Mutations at the interface of a nanobody with a bacterial response regulatory domain-containing protein

The target was a bacterial response regulatory domain-containing protein, with the sequence: MQDGKYVIMLIDDDPDFIAAMKMILEANGYIIKEAKSAEEGLKKYKSINPDLILVDLMMEEVDSGTNFVKELKLLGNKAPVFLLSAAGDEMTGNVDYTELGFAGVFQKPIQNERLLNVLKAKLK

The starting nanobody, numbered sequentially along its chain, was: QVQLQESGGGLVQPGGSLRLSCAASGSTSRIYLMGWYRQDPGKGRELVALISGGILIYYAGSVKGRFTISRDNAKNTVYLEMSSLKPEDTAVYYCNANVAITRNSSQGFWGQGTQVTVSS

Modelled complex:
Amino acid sequence: MQDGKYVIMLIDDDPDFIAAMKMILEANGYIIKEAKSAEEGLKKYKSINPDLILVDLMMEEVDSGTNFVKELKLLGNKAPVFLLSAAGDEMTGNVDYTELGFAGVFQKPIQNERLLNVLKAKLK
Amino acid sequence: QVQLQESGGGLVQPGGSLRLSCAASGSTSRIYLMGWYRQDPGKGRELVALISGGILIYYAGSVKGRFTISRDNAKNTVYLEMSSLKPEDTAVYYCNANVAITRNSSQGFWGQGTQVTVSS
């Protein structure tokens, strides 16, 4: 929490998506901190100190064998982590994301009211 | 368009080991998720393991601790190291890749499968 507002870390390499999410979430009283990769998000984690994390599954990958949620646990993370996935991604629909340490999944395109309701429930 | 080529299947005794490989070719820059499924005759495909390049690694409960998935992004190749193999691991193993079509959608591609048989 920073300046009386919850801090959301958004990890996504799509600048248009990041801009749209910042507009919506800032208008609803959240602070948004961005990272363009899982590696960048892990490097920034301690300085951001997020209250909730949104991470995109569909990012371009370069030489990564990192398990993001596992690395966050090693950093002492207590913030809920939500995965963003695509429509038509049937492989991810067969996975129990809570077993992997995710608090939930949002499918893109993000429905703003559903996102805001979940944030309100998780951050009160 | 992505094409997937599996290799490394075969016949092994219980307790043995195999390494499966799946090489991706074609428009591979948009692959964000790869994995292995397996299928017994007359049944649906069962997820075995998934890997993304930094977000998640998943194993089915029946293979946890015995199988290891890894990915070499430079070669666009995913591996499944299988150890302590059991007769119930006998199946056709299929490689799958999810490719981003847009920022909001993906398409799955499948290999033709490689037979793994565990029998004494």

All structures described here, and all gains, losses and neutral effects, were computed rather than measured.

1. The S106A variant was predicted to keep about the binding strength of the template, the best design so far. This CDR3 residue formed a backbone-to-backbone hydrogen bond with target A87 as either serine or alanine, suggesting that its hydroxyl was dispensable. The template was unchanged.

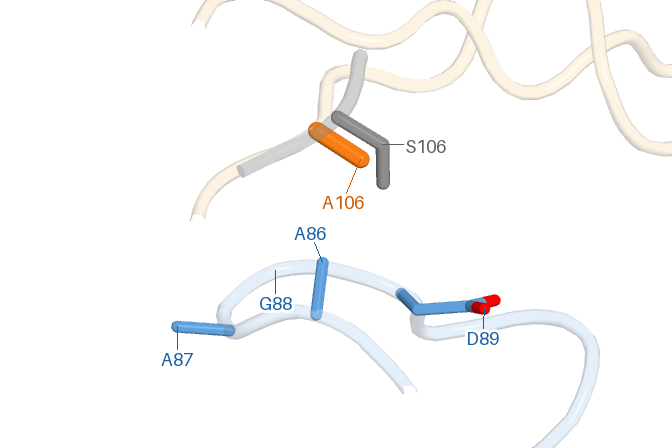
S106A near target A86, A87, G88 and D89, with the old side chain in gray, the new one in orange and target residues in blue. The close-ups each come from a single predicted structure, whose polar contacts are dashed; the text goes by what most predictions agree on, which may be fewer bonds.

2. With L50V+G54S+S106A in place, predicted binding was stronger than for the template. In CDR2, V50 packed against target M91 as leucine had. S54 kept the backbone hydrogen bond to target F68, while adding a hydrogen bond to E61 and packing against T66. Binder I55, Y58 and N73 gained contacts with target F68, D96 and D63, respectively. The serine hydroxyl offered a plausible explanation, but neither CDR2 mutation was tested alone. This variant became the template.

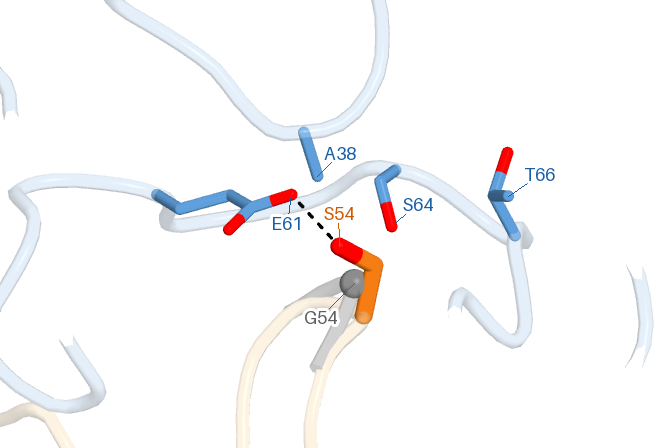
G54S beside target A38, E61, S64 and T66.

3. For Y58R, predicted binding worsened sharply. The tyrosine, at the end of CDR2, had rested against target V95, D96 and L100, whereas the arginine variant could not be placed reliably on the target. Despite the acidic residues nearby, a positive charge was probably ill suited to a patch containing valine and leucine.

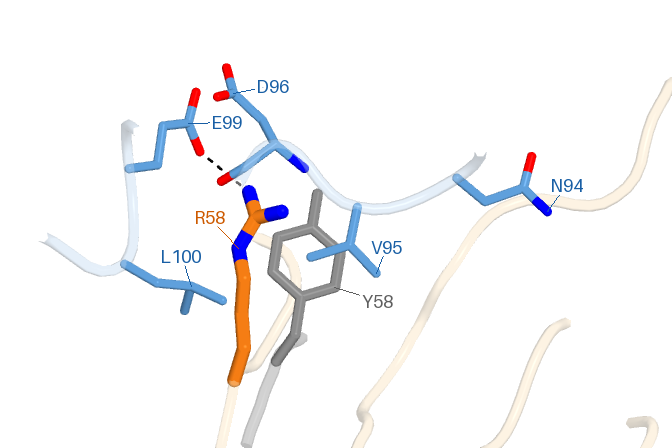
Y58R near target V95, D96, E99 and L100.

4. With the template as the baseline, Y58G greatly lowered predicted affinity, and again no dependable binding arrangement emerged. Glycine removed the side chain that had covered target V95 and L100 and may also have loosened the backbone. Both substitutions were consistent with a need for nonpolar bulk here.

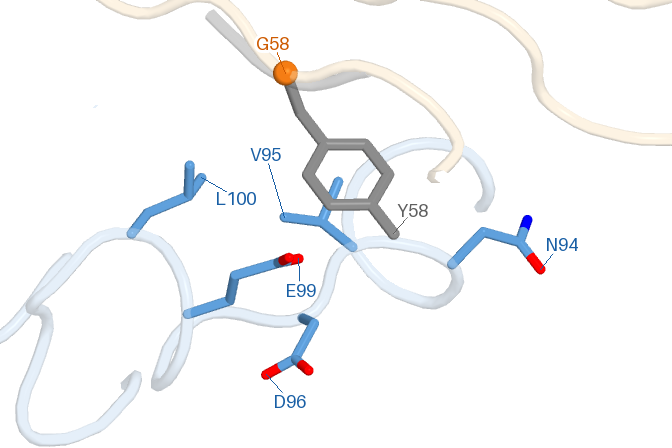
Y58G laid onto the template's pose, near target V95, D96 and L100.

5. S105Q shifted predicted binding upward. In CDR3, both serine and glutamine only grazed target M58, A86 and A87, although the neighboring binder residue A106 gained packing against target D89. A small adjustment of the loop was possible, but the contacts at position 105 did not explain the gain. The mutation was carried forward.

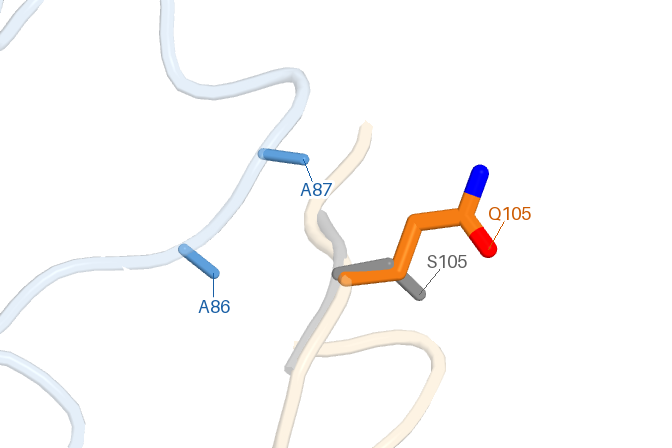
S105Q beside target A86 and A87.

6. When L33F was modeled, it appeared to impair binding. The CDR1 leucine had packed against target L57 and M91, and phenylalanine additionally reached D89 and T92. However, binder I55 lost its packing with target F68, binder L56 lost target L57, and binder N98 lost a hydrogen bond to target D89. The larger ring may have gained its contacts by displacing its neighbors, and it was not retained.

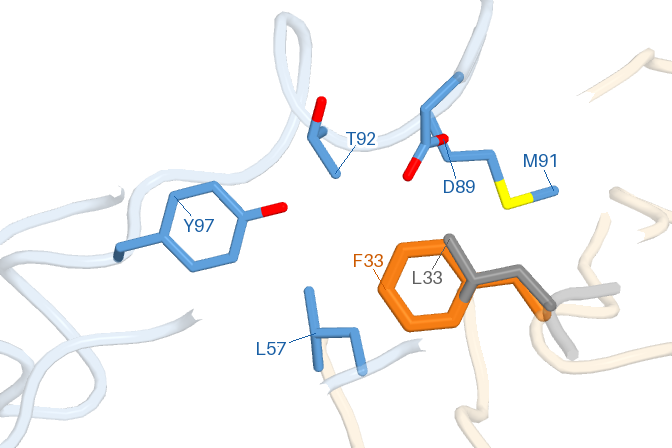
L33F among target L57, D89, M91 and T92.

7. The interaction made by the N104R variant was predicted to lose strength against the template. This CDR3 position kept its backbone hydrogen bond to target A87 and its packing against K108, but no longer contacted P109. A long, positively charged side chain beside a lysine was probably a poorer fit than the compact, neutral asparagine.

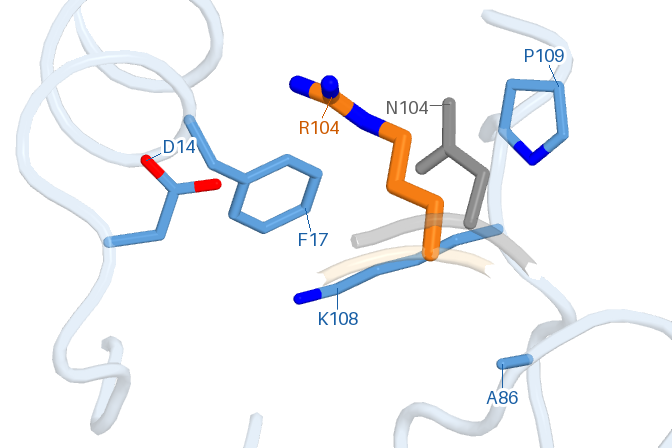
N104R near target D14, A86, K108 and P109.

8. With S54T+I55V+L56I in place, predicted binding was far weaker. In the template, S54 had engaged target E61, T66 and F68, I55 had packed against target V55, L57 and F68, and L56 had also touched target L57. The variant yielded no trustworthy model of the complex. Three consecutive beta-branched residues may have constrained CDR2 or spoiled its packing, but no single mutation could be blamed.

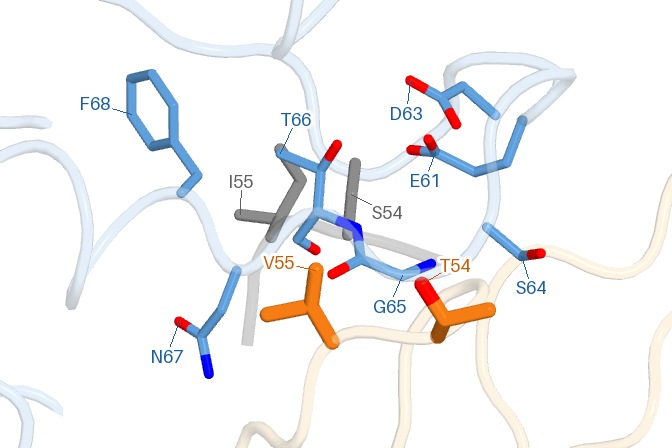
S54T and I55V laid onto the template's pose, near target E61, T66, N67 and F68.

9. For T102V, predicted binding worsened. The CDR3 threonine had only brushed target M58, and valine made no consistent target contact. Binder N98 lost its packing against target M91, as did binder A106 against target D89. Because the two side chains are similar in shape, the threonine hydroxyl may have helped to organize the loop.

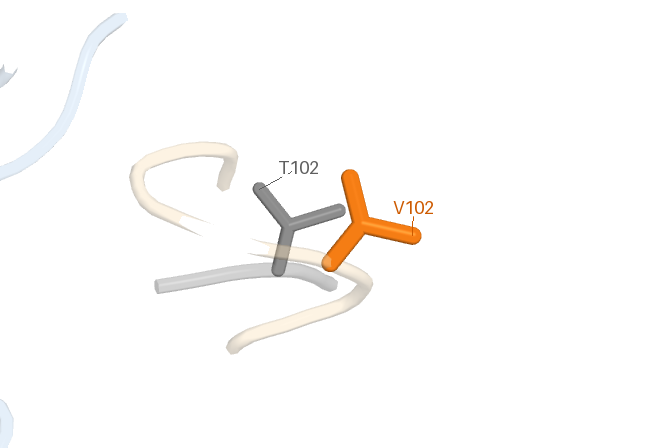
T102V, with no target residue close enough to be drawn.

10. Relative to the template, Y58L raised predicted affinity. Tyrosine had contacted target V95, D96 and L100, whereas leucine packed against L100 and F102. Binder I55 gained backbone hydrogen bonds with target F68 and V69, and binder L56 reached target L83. In exchange, binder L33 lost target L57, and framework Y37 lost target M91 and N94. Unlike arginine or glycine, leucine preserved a nonpolar side chain, and its smaller size than tyrosine may have let CDR2 settle closer. This variant became the template.

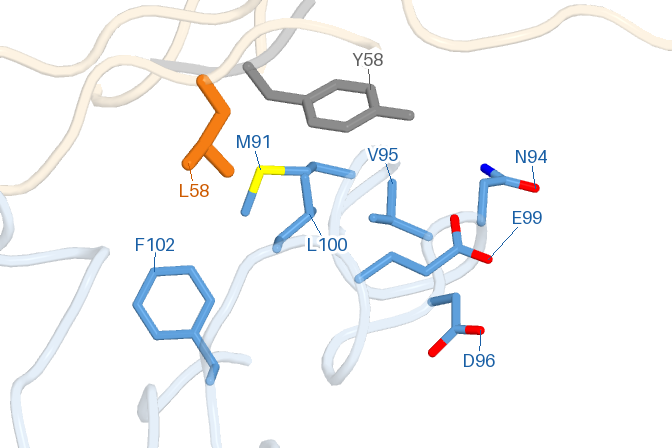
Y58L near target M91, V95, L100 and F102.

11. For V50M+S54K+N96H, predicted binding moved steeply downward. M50 still packed against target M91. K54 kept the backbone bond to target F68, formed a salt bridge with E39 and contacted V62, while H96 in CDR3 exchanged target E90 for M91. Binder N98 gained a hydrogen bond to target D89 but lost its packing on E90. Binder Y32 lost packing on target D89, and binder I55 lost its backbone bond to target F68. The new salt bridge apparently could not offset these disturbances, which this variant alone could not apportion among the mutations.

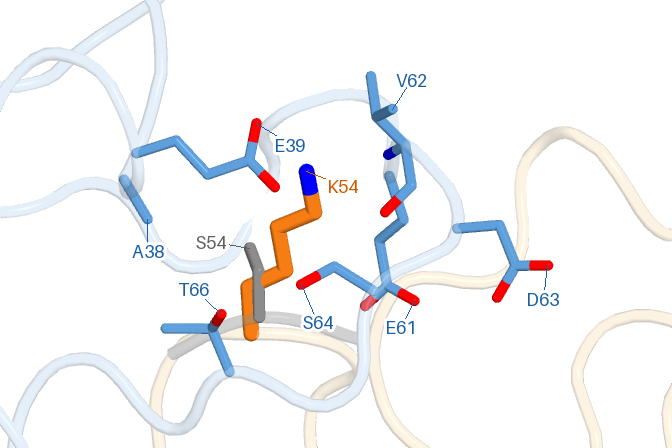
S54K near target E39, E61, V62 and T66.

12. Modeled alone, N96H appeared to weaken binding. Histidine replaced the asparagine's packing against target E90 with a hydrogen bond. Binder N98 gained a hydrogen bond to target D89, but both it and binder W110 lost their packing against E90, suggesting that the ring crowded this cluster. The decline was smaller than for the triple mutant, so V50M, S54K or both had probably added to that loss.

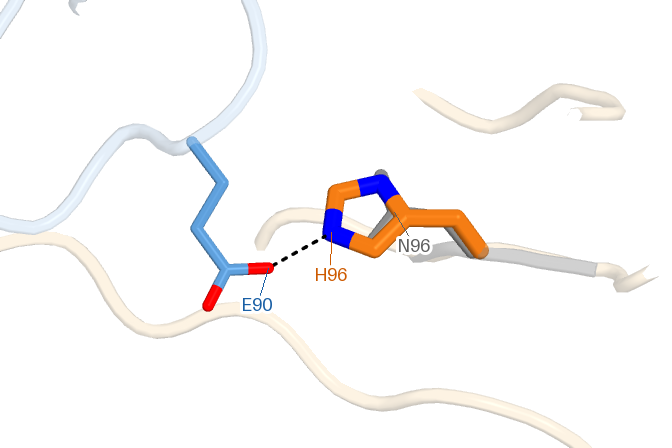
N96H beside target E90.

13. The L33D variant was predicted to lose much of the template's binding strength. Leucine had packed against target M91, whereas with aspartate no convincing placement was found. A carboxylate beside this methionine, and near the acidic target D89, would probably be costly to bury. Together with L33F, this pointed to a preference for a medium-sized aliphatic residue.

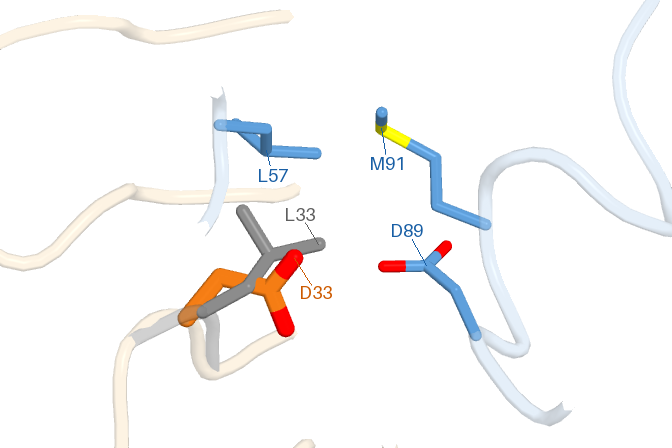
L33D laid onto the template's pose, near target L57, D89 and M91.

14. With N96Y in place, predicted binding was weaker than for the template. Asparagine had packed against target E90, but tyrosine made only glancing contact with E90 and M91. As with histidine, binder N98 gained a hydrogen bond to target D89 while both it and W110 lost packing on E90. Binder A106 also lost target G88. Neither aromatic ring seemed to fit the space occupied by asparagine.

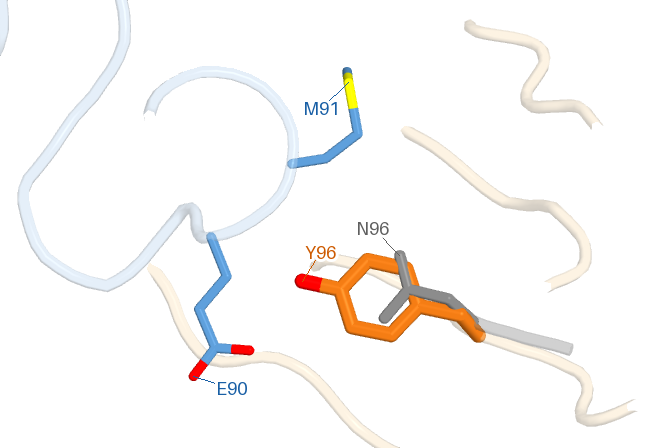
N96Y beside target E90 and M91.

15. For L58T, predicted binding worsened greatly. Threonine retained the contact with target L100 but not that with F102. Binder N73, N98 and A106 lost packing against target D63, E90 and G88, respectively, although binder N104 gained a backbone bond to target A87. Threonine was probably too short and polar for a site that had accepted tyrosine and preferred leucine.

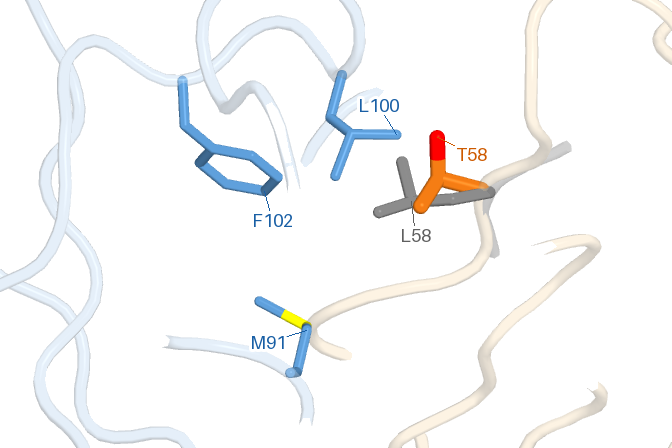
L58T near target M91, L100 and F102.

16. Against the template, I55M greatly lowered predicted affinity. Methionine kept packing against target V55 and L57 and reached A38 and D56, but lost M59 and the backbone bond to V69, retaining that to F68. Binder L56 lost target L83 and binder N73 lost target D63, while binder N104 gained a backbone bond to target A87. The longer, more flexible side chain may have shifted CDR2 out of its favored position.

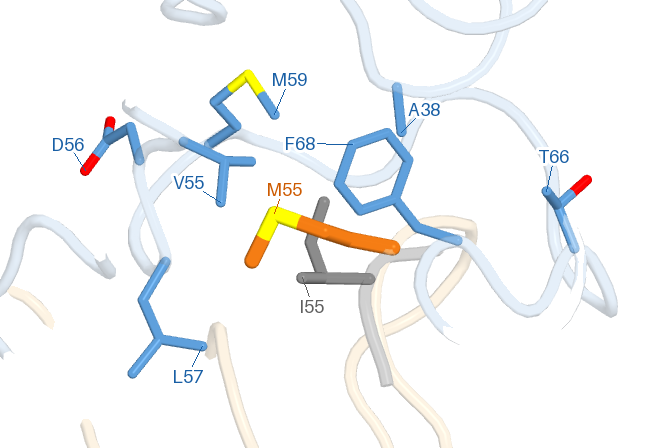
I55M among target A38, V55, L57, M59 and F68.

The best design overall was variant 10, which carried L50V+G54S+Y58L+S105Q+S106A. It was predicted to bind far better than the starting nanobody, with a confidently modeled interface, and its sequence was: QVQLQESGGGLVQPGGSLRLSCAASGSTSRIYLMGWYRQDPGKGRELVAVISGSILILYAGSVKGRFTISRDNAKNTVYLEMSSLKPEDTAVYYCNANVAITRNQAQGFWGQGTQVTVSS

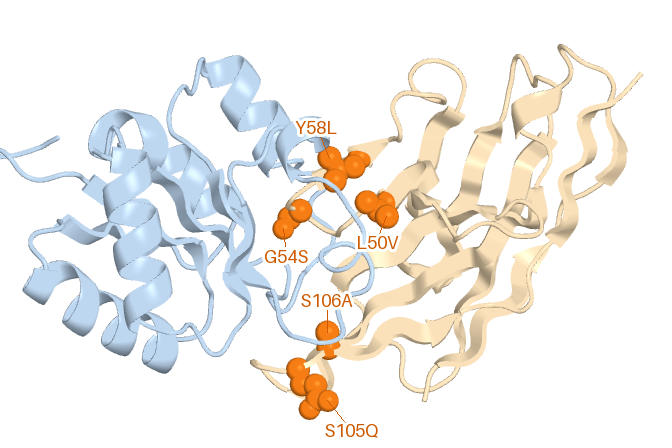
The final complex, with the target in pale blue, the binder in pale orange and side chains differing from the start as orange spheres.

The predictions favored an interface carried by well-fitted aliphatic side chains and backbone hydrogen bonds. In CDR2, binder I55 packed against target V55, L57 and M59, L56 against target L57, L83 and F102, and L58 against target L100 and F102, while the backbone of S54 and I55 paired with target F68 and V69. Binder L33 and V50 covered target M91, and binder Y32 bridged target L57, M58 and D89. The acidic residues had polar or aromatic partners: binder N96, N98 and W110 at target E90, N73 at target D63, and R103 at target D14. In CDR3, the predictions also favored threonine at 102, asparagine at 104 and glutamine at 105, with either alanine or serine tolerated at 106. They disfavored aspartate or phenylalanine at binder position 33, methionine at 55, arginine, glycine or threonine at 58, aromatic rings at 96, valine at 102 and arginine at 104. Larger side chains that added contacts of their own repeatedly fared worse when neighboring contacts were lost.